Scientist: The target is the motility quorum-sensing regulator MqsR, from Pseudomonadota: MEKRSAHYDLDDIKDVVARLGIRAFTRSSIDGGAEMGLASREMIAVVLGVERGMFYKSMTTYQDHKVWQDVYHVPTRAGPAYVKFTLRSSGSVVISFKRL

The starting design is a 94-residue minibinder: QLFANTAVYRDFKKGFKAAAEKSPGDLYSPEMREVFAKLARAEGLSSADEALDALLTSEAVVLDFATQIDDLPKDSPEFKSFAAFLDEAKKARQ

Where do they meet?

Colleague: Binder helix 4 lies across the target's strands and reaches its Ser28. Helix 1 meets target Arg27 and Asp31, and helix 5 covers target loop residues Tyr62 and Gln63. All structures and mutation effects here are computed predictions, not measurements.

Scientist: Binder Thr67 rests against target Ile95. Does T67S do anything to binding at all?

Colleague: Yes, it's predicted to strengthen it, so this becomes our running best, the reference. Ser67 keeps that contact and adds hydrogen bonds with target Lys84 and the Ile95 backbone. Losing a methyl group may let the helix settle closer.

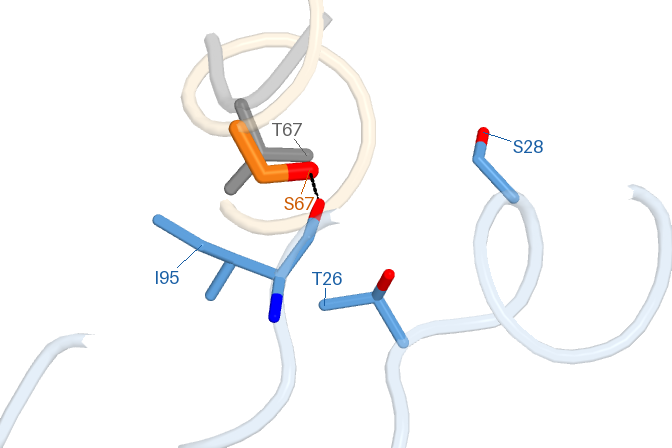
T67S near target Thr26, Ser28 and Ile95, with the old side chain gray, the new one orange and target residues blue. The close-ups each come from a single predicted structure, whose polar contacts are dashed; the text goes by what most predictions agree on, which may be fewer bonds.

Scientist: Binder Asp71 forms salt bridges with target Lys84 and Lys98 and hydrogen bonds with Tyr82 and Ser96. What's the verdict on S67T/D71N, which also restores the threonine?

Colleague: Very unfavourable, with much weaker predicted binding. No reliable binding arrangement emerges. Since the starting design accommodates threonine, I suspect the lost charge beside two lysines.

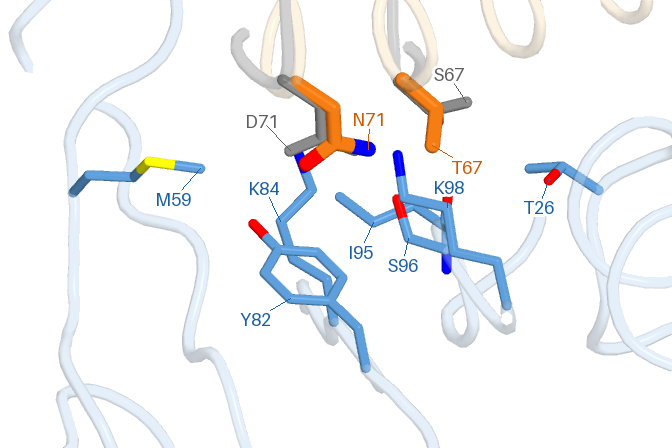
S67T/D71N laid onto the reference pose, near target Tyr82, Lys84, Ile95 and Lys98.

Scientist: Binder Ala66 only grazes target Gln63 and Arg88. Will A66E let the binder engage the target more strongly?

Colleague: Yes, more strongly in the prediction, and we keep it. Glu66 hydrogen-bonds to target Thr61 and forms a salt bridge with Arg88. The longer, acidic side chain apparently reaches partners that alanine cannot.

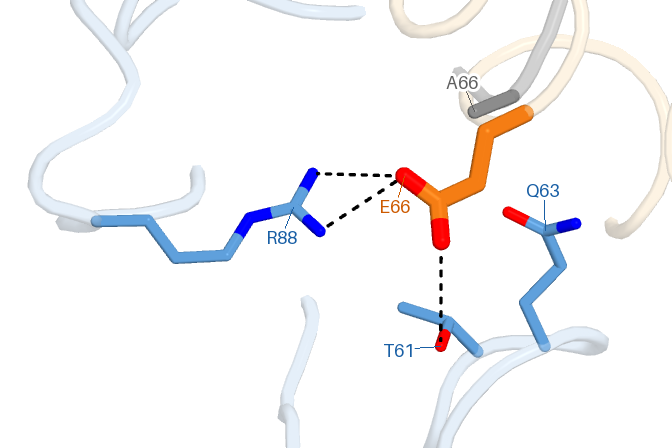
A66E beside target Thr61, Gln63 and Arg88.

Scientist: Binder Asp70 touches target Met59 and Thr61 and hydrogen-bonds to Gln69 and the Tyr62 backbone. Does replacing it and its lysine-pairing neighbour, with D70H/D71F, affect binding?

Colleague: Yes, predicted binding weakens sharply, and the binder's placement becomes uncertain. Two rings probably fit poorly where the acids had polar partners, though neither mutation can be blamed alone.

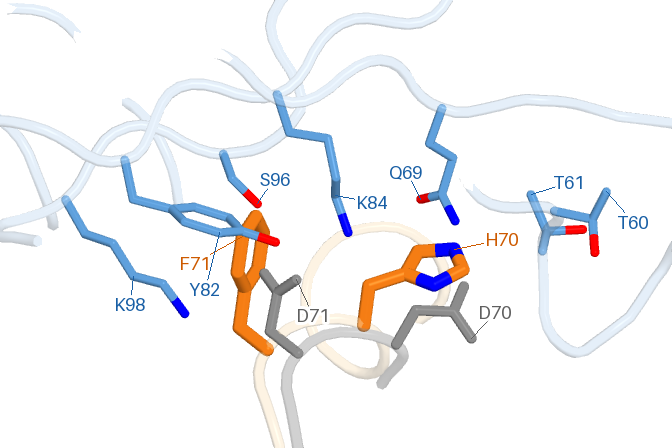
D70H/D71F superimposed on the reference pose, with target Thr61, Gln69, Lys84 and Lys98.

Scientist: Binder Leu63 leans on target Thr26, while binder Glu34 has no lasting target contact. What's the verdict on E34A/L63E?

Colleague: Unfavourable, with weaker modelled binding. Ala34 stays out of contact. Glu63 pairs with target Arg88 and hydrogen-bonds to Ser90, but binder Glu66 loses both its partners. The two glutamates may compete for one arginine.

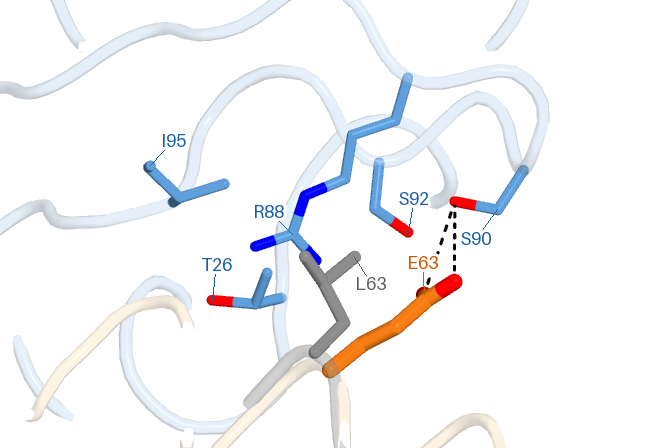
L63E among target Thr26, Arg88 and Ser90.

Scientist: Binder Tyr9 lies against target Arg27, and binder Asp70 bonds to target Tyr62 and Gln69. Will Y9D/D70L make engagement stronger?

Colleague: No, it's predicted to be about as strong, so the reference stays. Asp9 loses contact, while Leu70 nestles against target Met59, Thr61 and Tyr62. That packing, plus a new salt bridge from binder Lys13 to target Asp31, may offset the lost bonds.

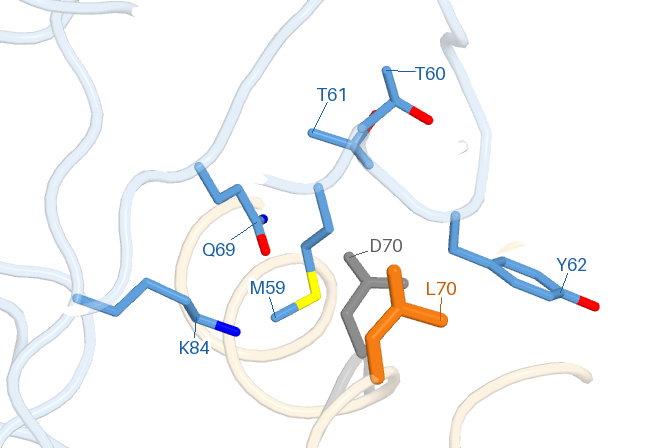
D70L beside target Met59, Thr61, Tyr62 and Gln69.

Scientist: Binder Ser67 bonds with target Lys84 and Ile95. Does S67H change anything?

Colleague: Yes, it greatly weakens predicted binding, leaving no dependable model of the complex. With serine ahead of threonine and far ahead of histidine, space here looks tight.

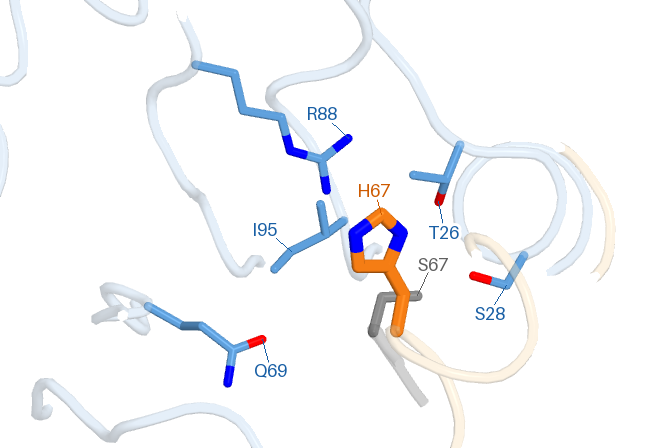
S67H near target Thr26, Ser28 and Ile95.

Scientist: Binder Glu66 contacts target Thr61 and Arg88. What's the verdict on E66K?

Colleague: Strongly unfavourable for computed binding. The binder can't be placed with confidence, plausibly because a positive lysine now faces the arginine.

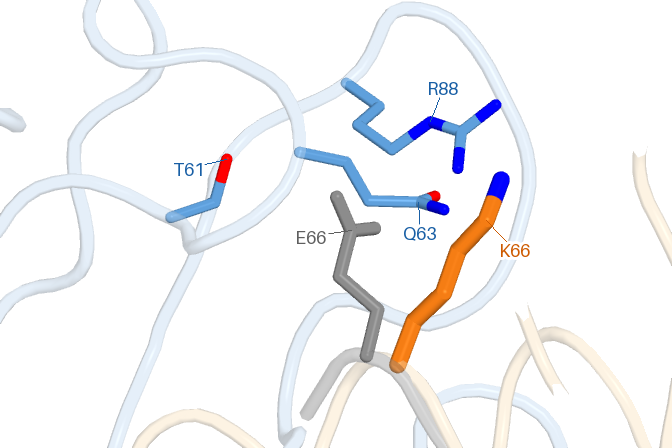
E66K with target Thr61, Gln63 and Arg88.

Scientist: Binder Asp64 hydrogen-bonds to both the backbone and side chain of target Ser28. Will D64P give a stronger hold?

Colleague: No, a far weaker one is predicted. Pro64 merely brushes that serine, and binder Glu66 loses target Thr61. Proline cannot reproduce the aspartate's bonds and may also distort helix 4.

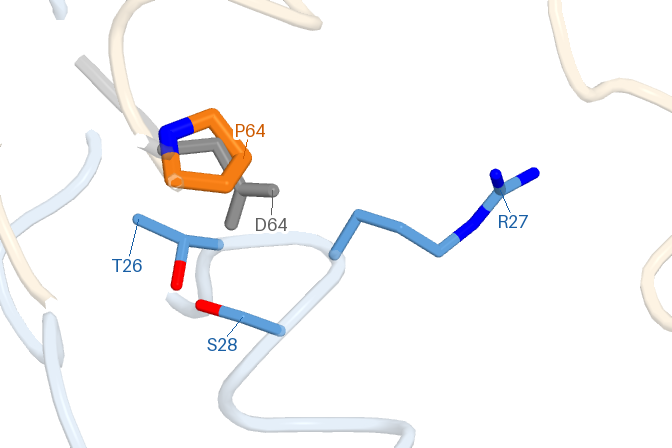
D64P beside target Thr26, Arg27 and Ser28.

Scientist: In helix 5, binder Ala83 touches target Tyr62. Does A83M do anything to binding?

Colleague: Yes, it's expected to weaken it. Met83 still touches the tyrosine, but binder Ile69 no longer does, and binder Glu66 loses target Thr61. The extra bulk may displace neighbouring contacts.

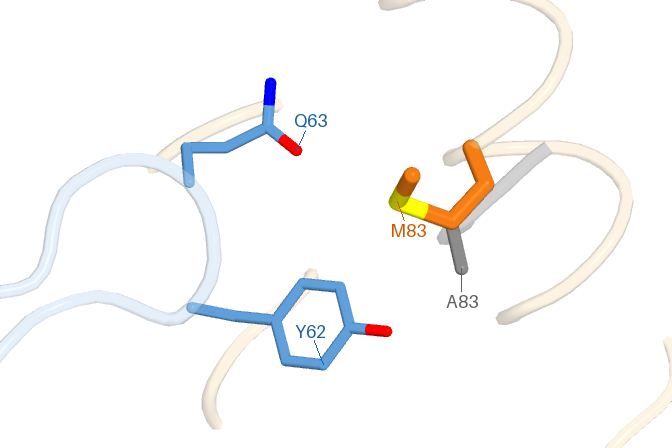
A83M next to target Tyr62 and Gln63.

Scientist: Binder Ile69 sits against target Tyr62, and binder Asp71 pairs with the target's two lysines. What's the verdict on I69F/D71Q?

Colleague: Unfavourable, with far weaker predicted binding and no trustworthy arrangement. Losing the charge is again a plausible cause, though the larger ring could contribute.

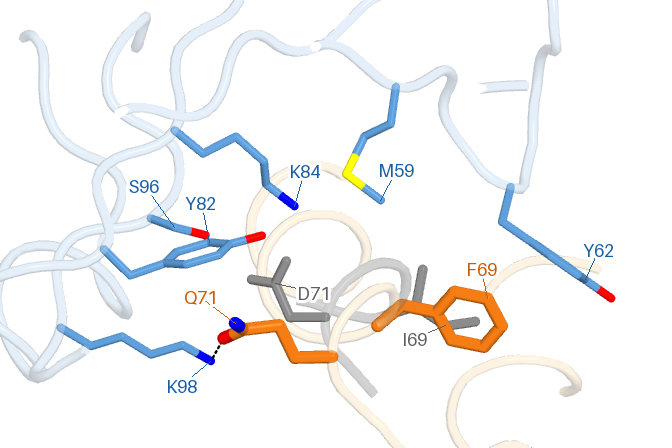
I69F/D71Q near target Tyr62, Tyr82, Lys84 and Lys98.

Scientist: Binder Leu63 meets target Thr26, and binder Phe79 meets target Tyr62. Will L63F/F79H let the binder engage more strongly?

Colleague: Yes, more strongly as modelled, making this the reference. Phe63 spans target Thr26, Arg88 and Ile95, while His79 keeps the tyrosine contact. Binder Asp64 and Gln68 gain hydrogen bonds, although Glu66 loses its partners. Broader packing may help, but this trial doesn't separate the mutations.

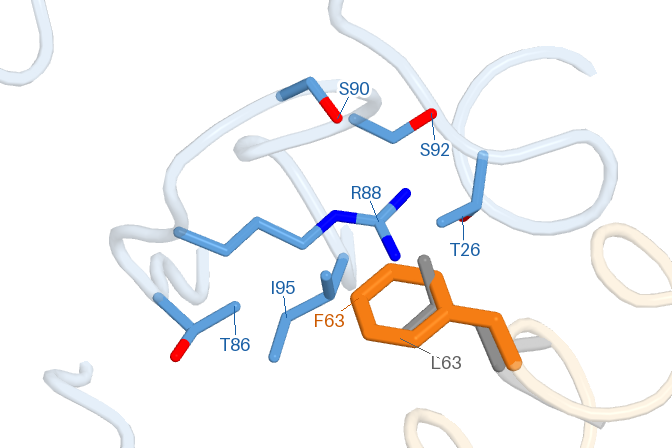
L63F among target Thr26, Arg88 and Ile95.

Scientist: Binder Ile69 still touches target Tyr62, and binder Asp71 still holds target Tyr82, Lys84, Ser96 and Lys98. Does I69W/D71W affect binding?

Colleague: Yes, predicted binding falls steeply, and no convincing complex forms. Two tryptophans probably crowd the interface, and neither can replace the salt bridges.

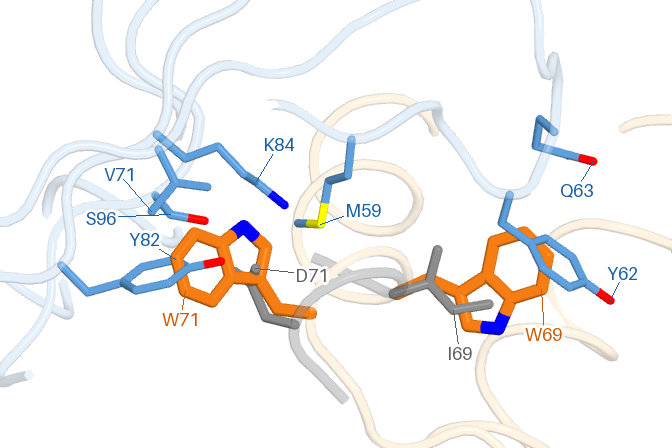
I69W/D71W overlaid on the reference pose, near target Tyr62, Tyr82, Lys84 and Ser96.

Scientist: Binder Phe63 covers target Thr26, Arg88 and Ile95. What's the verdict on F63L alone?

Colleague: Unfavourable: modelled binding weakens. Leu63 keeps target Thr26 and Ile95 but misses Arg88, and binder Asp64 and Gln68 lose hydrogen bonds. The ring seems useful in this background, perhaps through its greater reach.

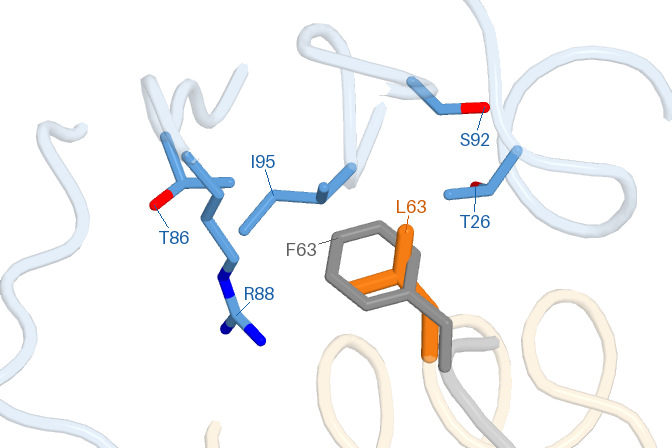
F63L beside target Thr26, Arg88 and Ile95.

Scientist: Binder Lys13 hydrogen-bonds to target Ser28. Will K13M/F63L, which replaces that same ring, give stronger engagement?

Colleague: Yes, stronger by prediction, and both mutations enter the reference. Leu63 touches target Thr26, Ser92 and Ile95. Since F63L alone does worse, the gain points to K13M, yet Met13 has no persistent target contact to explain it. The effect may be indirect: binder Tyr9 now reaches target Ser28, and binder Arg10 pairs with target Glu35.

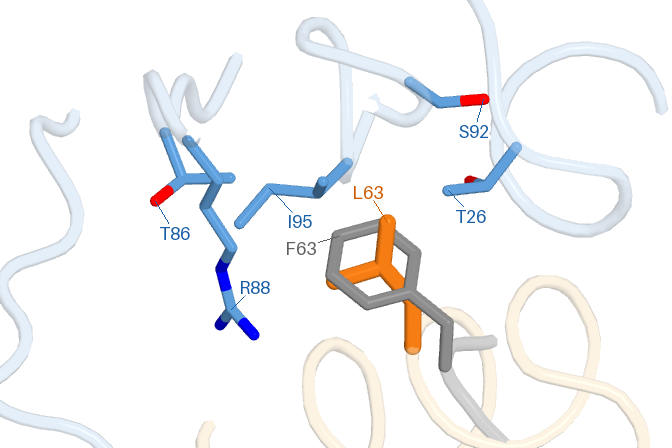
F63L with target Thr26, Ser92 and Ile95.

Scientist: Binder Leu63 has those three contacts, and binder Glu66 again holds target Thr61 and Arg88. Does L63N/E66Q make any difference?

Colleague: Yes, computed binding is much weaker. Asn63 only skims target Arg88, and Gln66 hydrogen-bonds to target Gln63 instead of the old partners. Giving up nonpolar packing and a salt bridge together is the likely cost.

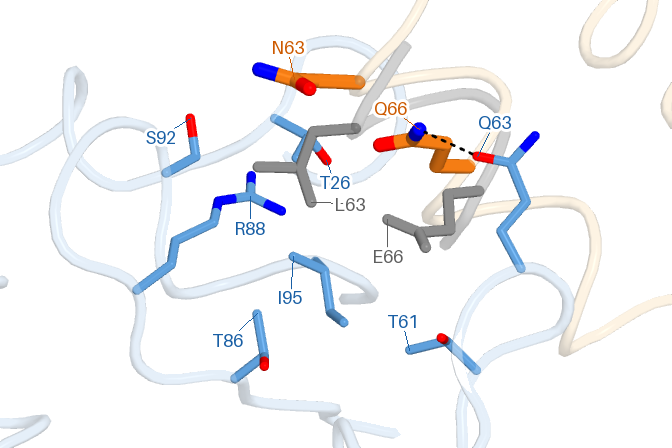
L63N/E66Q near target Thr26, Thr61, Gln63 and Arg88.

Scientist: Binder Tyr9 now lies along target Arg27, Ser28 and Asp31, and binder His79 touches target Tyr62. What's the verdict on Y9W/H79F?

Colleague: Favourable: predicted binding improves, and this becomes the reference. Trp9 rests on target Arg27 and hydrogen-bonds to Ser28, while Phe79 keeps the tyrosine contact. Binder Asp64 and Gln68 add hydrogen bonds to target Arg27 and Ser28, respectively. Tryptophan's broad ring and hydrogen-bond donor may suit this patch, but either mutation could supply the gain.

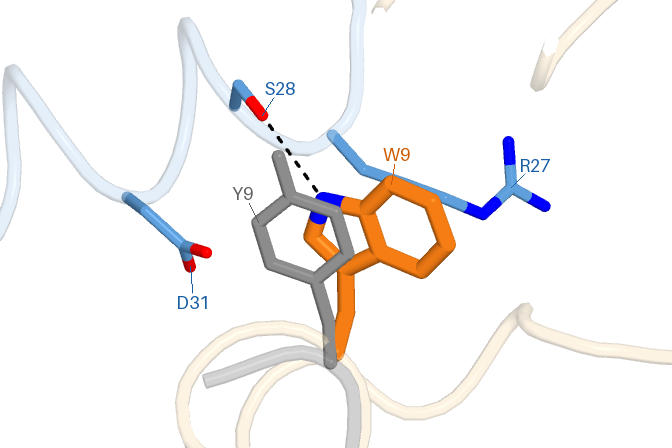
Y9W beside target Arg27, Ser28 and Asp31.

Scientist: Binder Asp64 touches target Thr26 and bonds to Arg27 and Ser28. Will D64T let the binder engage more strongly?

Colleague: No, far less strongly in the prediction. Thr64 hardly reaches target Ser28, binder Trp9 loses its hydrogen bond, and binder Leu63 loses some packing. As with proline, the likely problem is removing a carboxylate that accepts several hydrogen bonds at the start of a target helix.

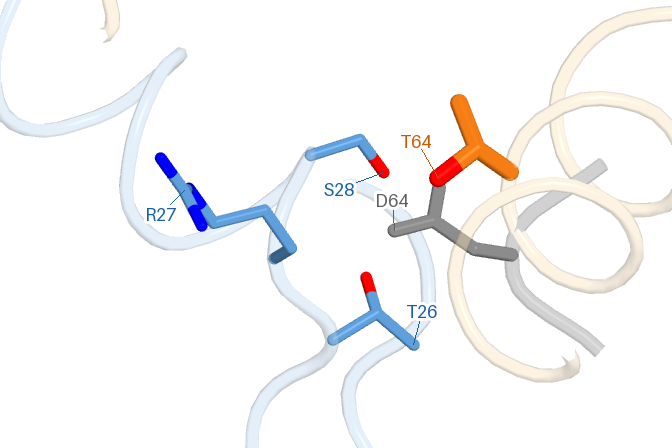
D64T near target Thr26, Arg27 and Ser28.

Scientist: Which design comes out best overall?

Colleague: The one carrying Y9W/K13M/A66E/T67S relative to the start, with positions 63 and 79 back at their original residues. Its predicted binding is far better than the starting design's, and its interface is confidently modelled. Its sequence is: QLFANTAVWRDFMKGFKAAAEKSPGDLYSPEMREVFAKLARAEGLSSADEALDALLTSEAVVLDFESQIDDLPKDSPEFKSFAAFLDEAKKARQ

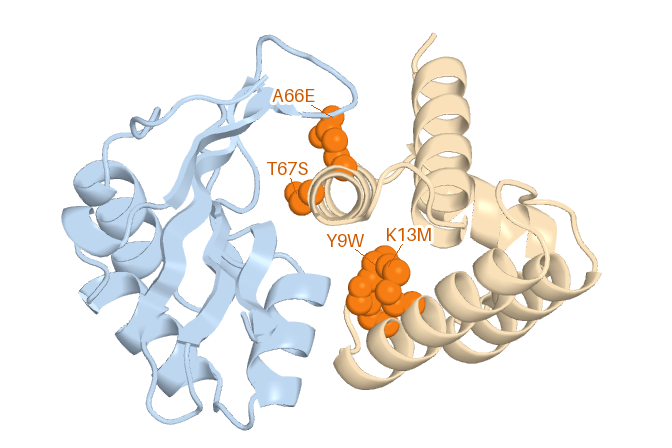
The final complex, with the target pale blue, the binder pale orange and the side chains changed by Y9W/K13M/A66E/T67S as orange spheres.

Scientist: So what does this target want from a binder?

Colleague: The predictions favour an acidic helix 4: binder Asp64 facing target Arg27 and Ser28, binder Glu66 near target Arg88, and binder Asp71 between target Lys84 and Lys98. The evidence for Asp71 comes only from paired mutations, but all fare badly. They also favour a small serine at binder position 67 and leucine or phenylalanine at 63, both against target Ile95.

Around that core, the best design covers target Tyr62 with nonpolar binder Ile69, Phe79 and Ala83, sets binder Trp9 against target Arg27, and has methionine at binder position 13. Binder Asp70 looks more negotiable, since leucine is tolerated there alongside Y9D.

On the binder, the predictions argue against replacing Asp64 or Asp71, placing a positive charge at 66, adding bulk at 67 or 83 and, less certainly, making 63 polar.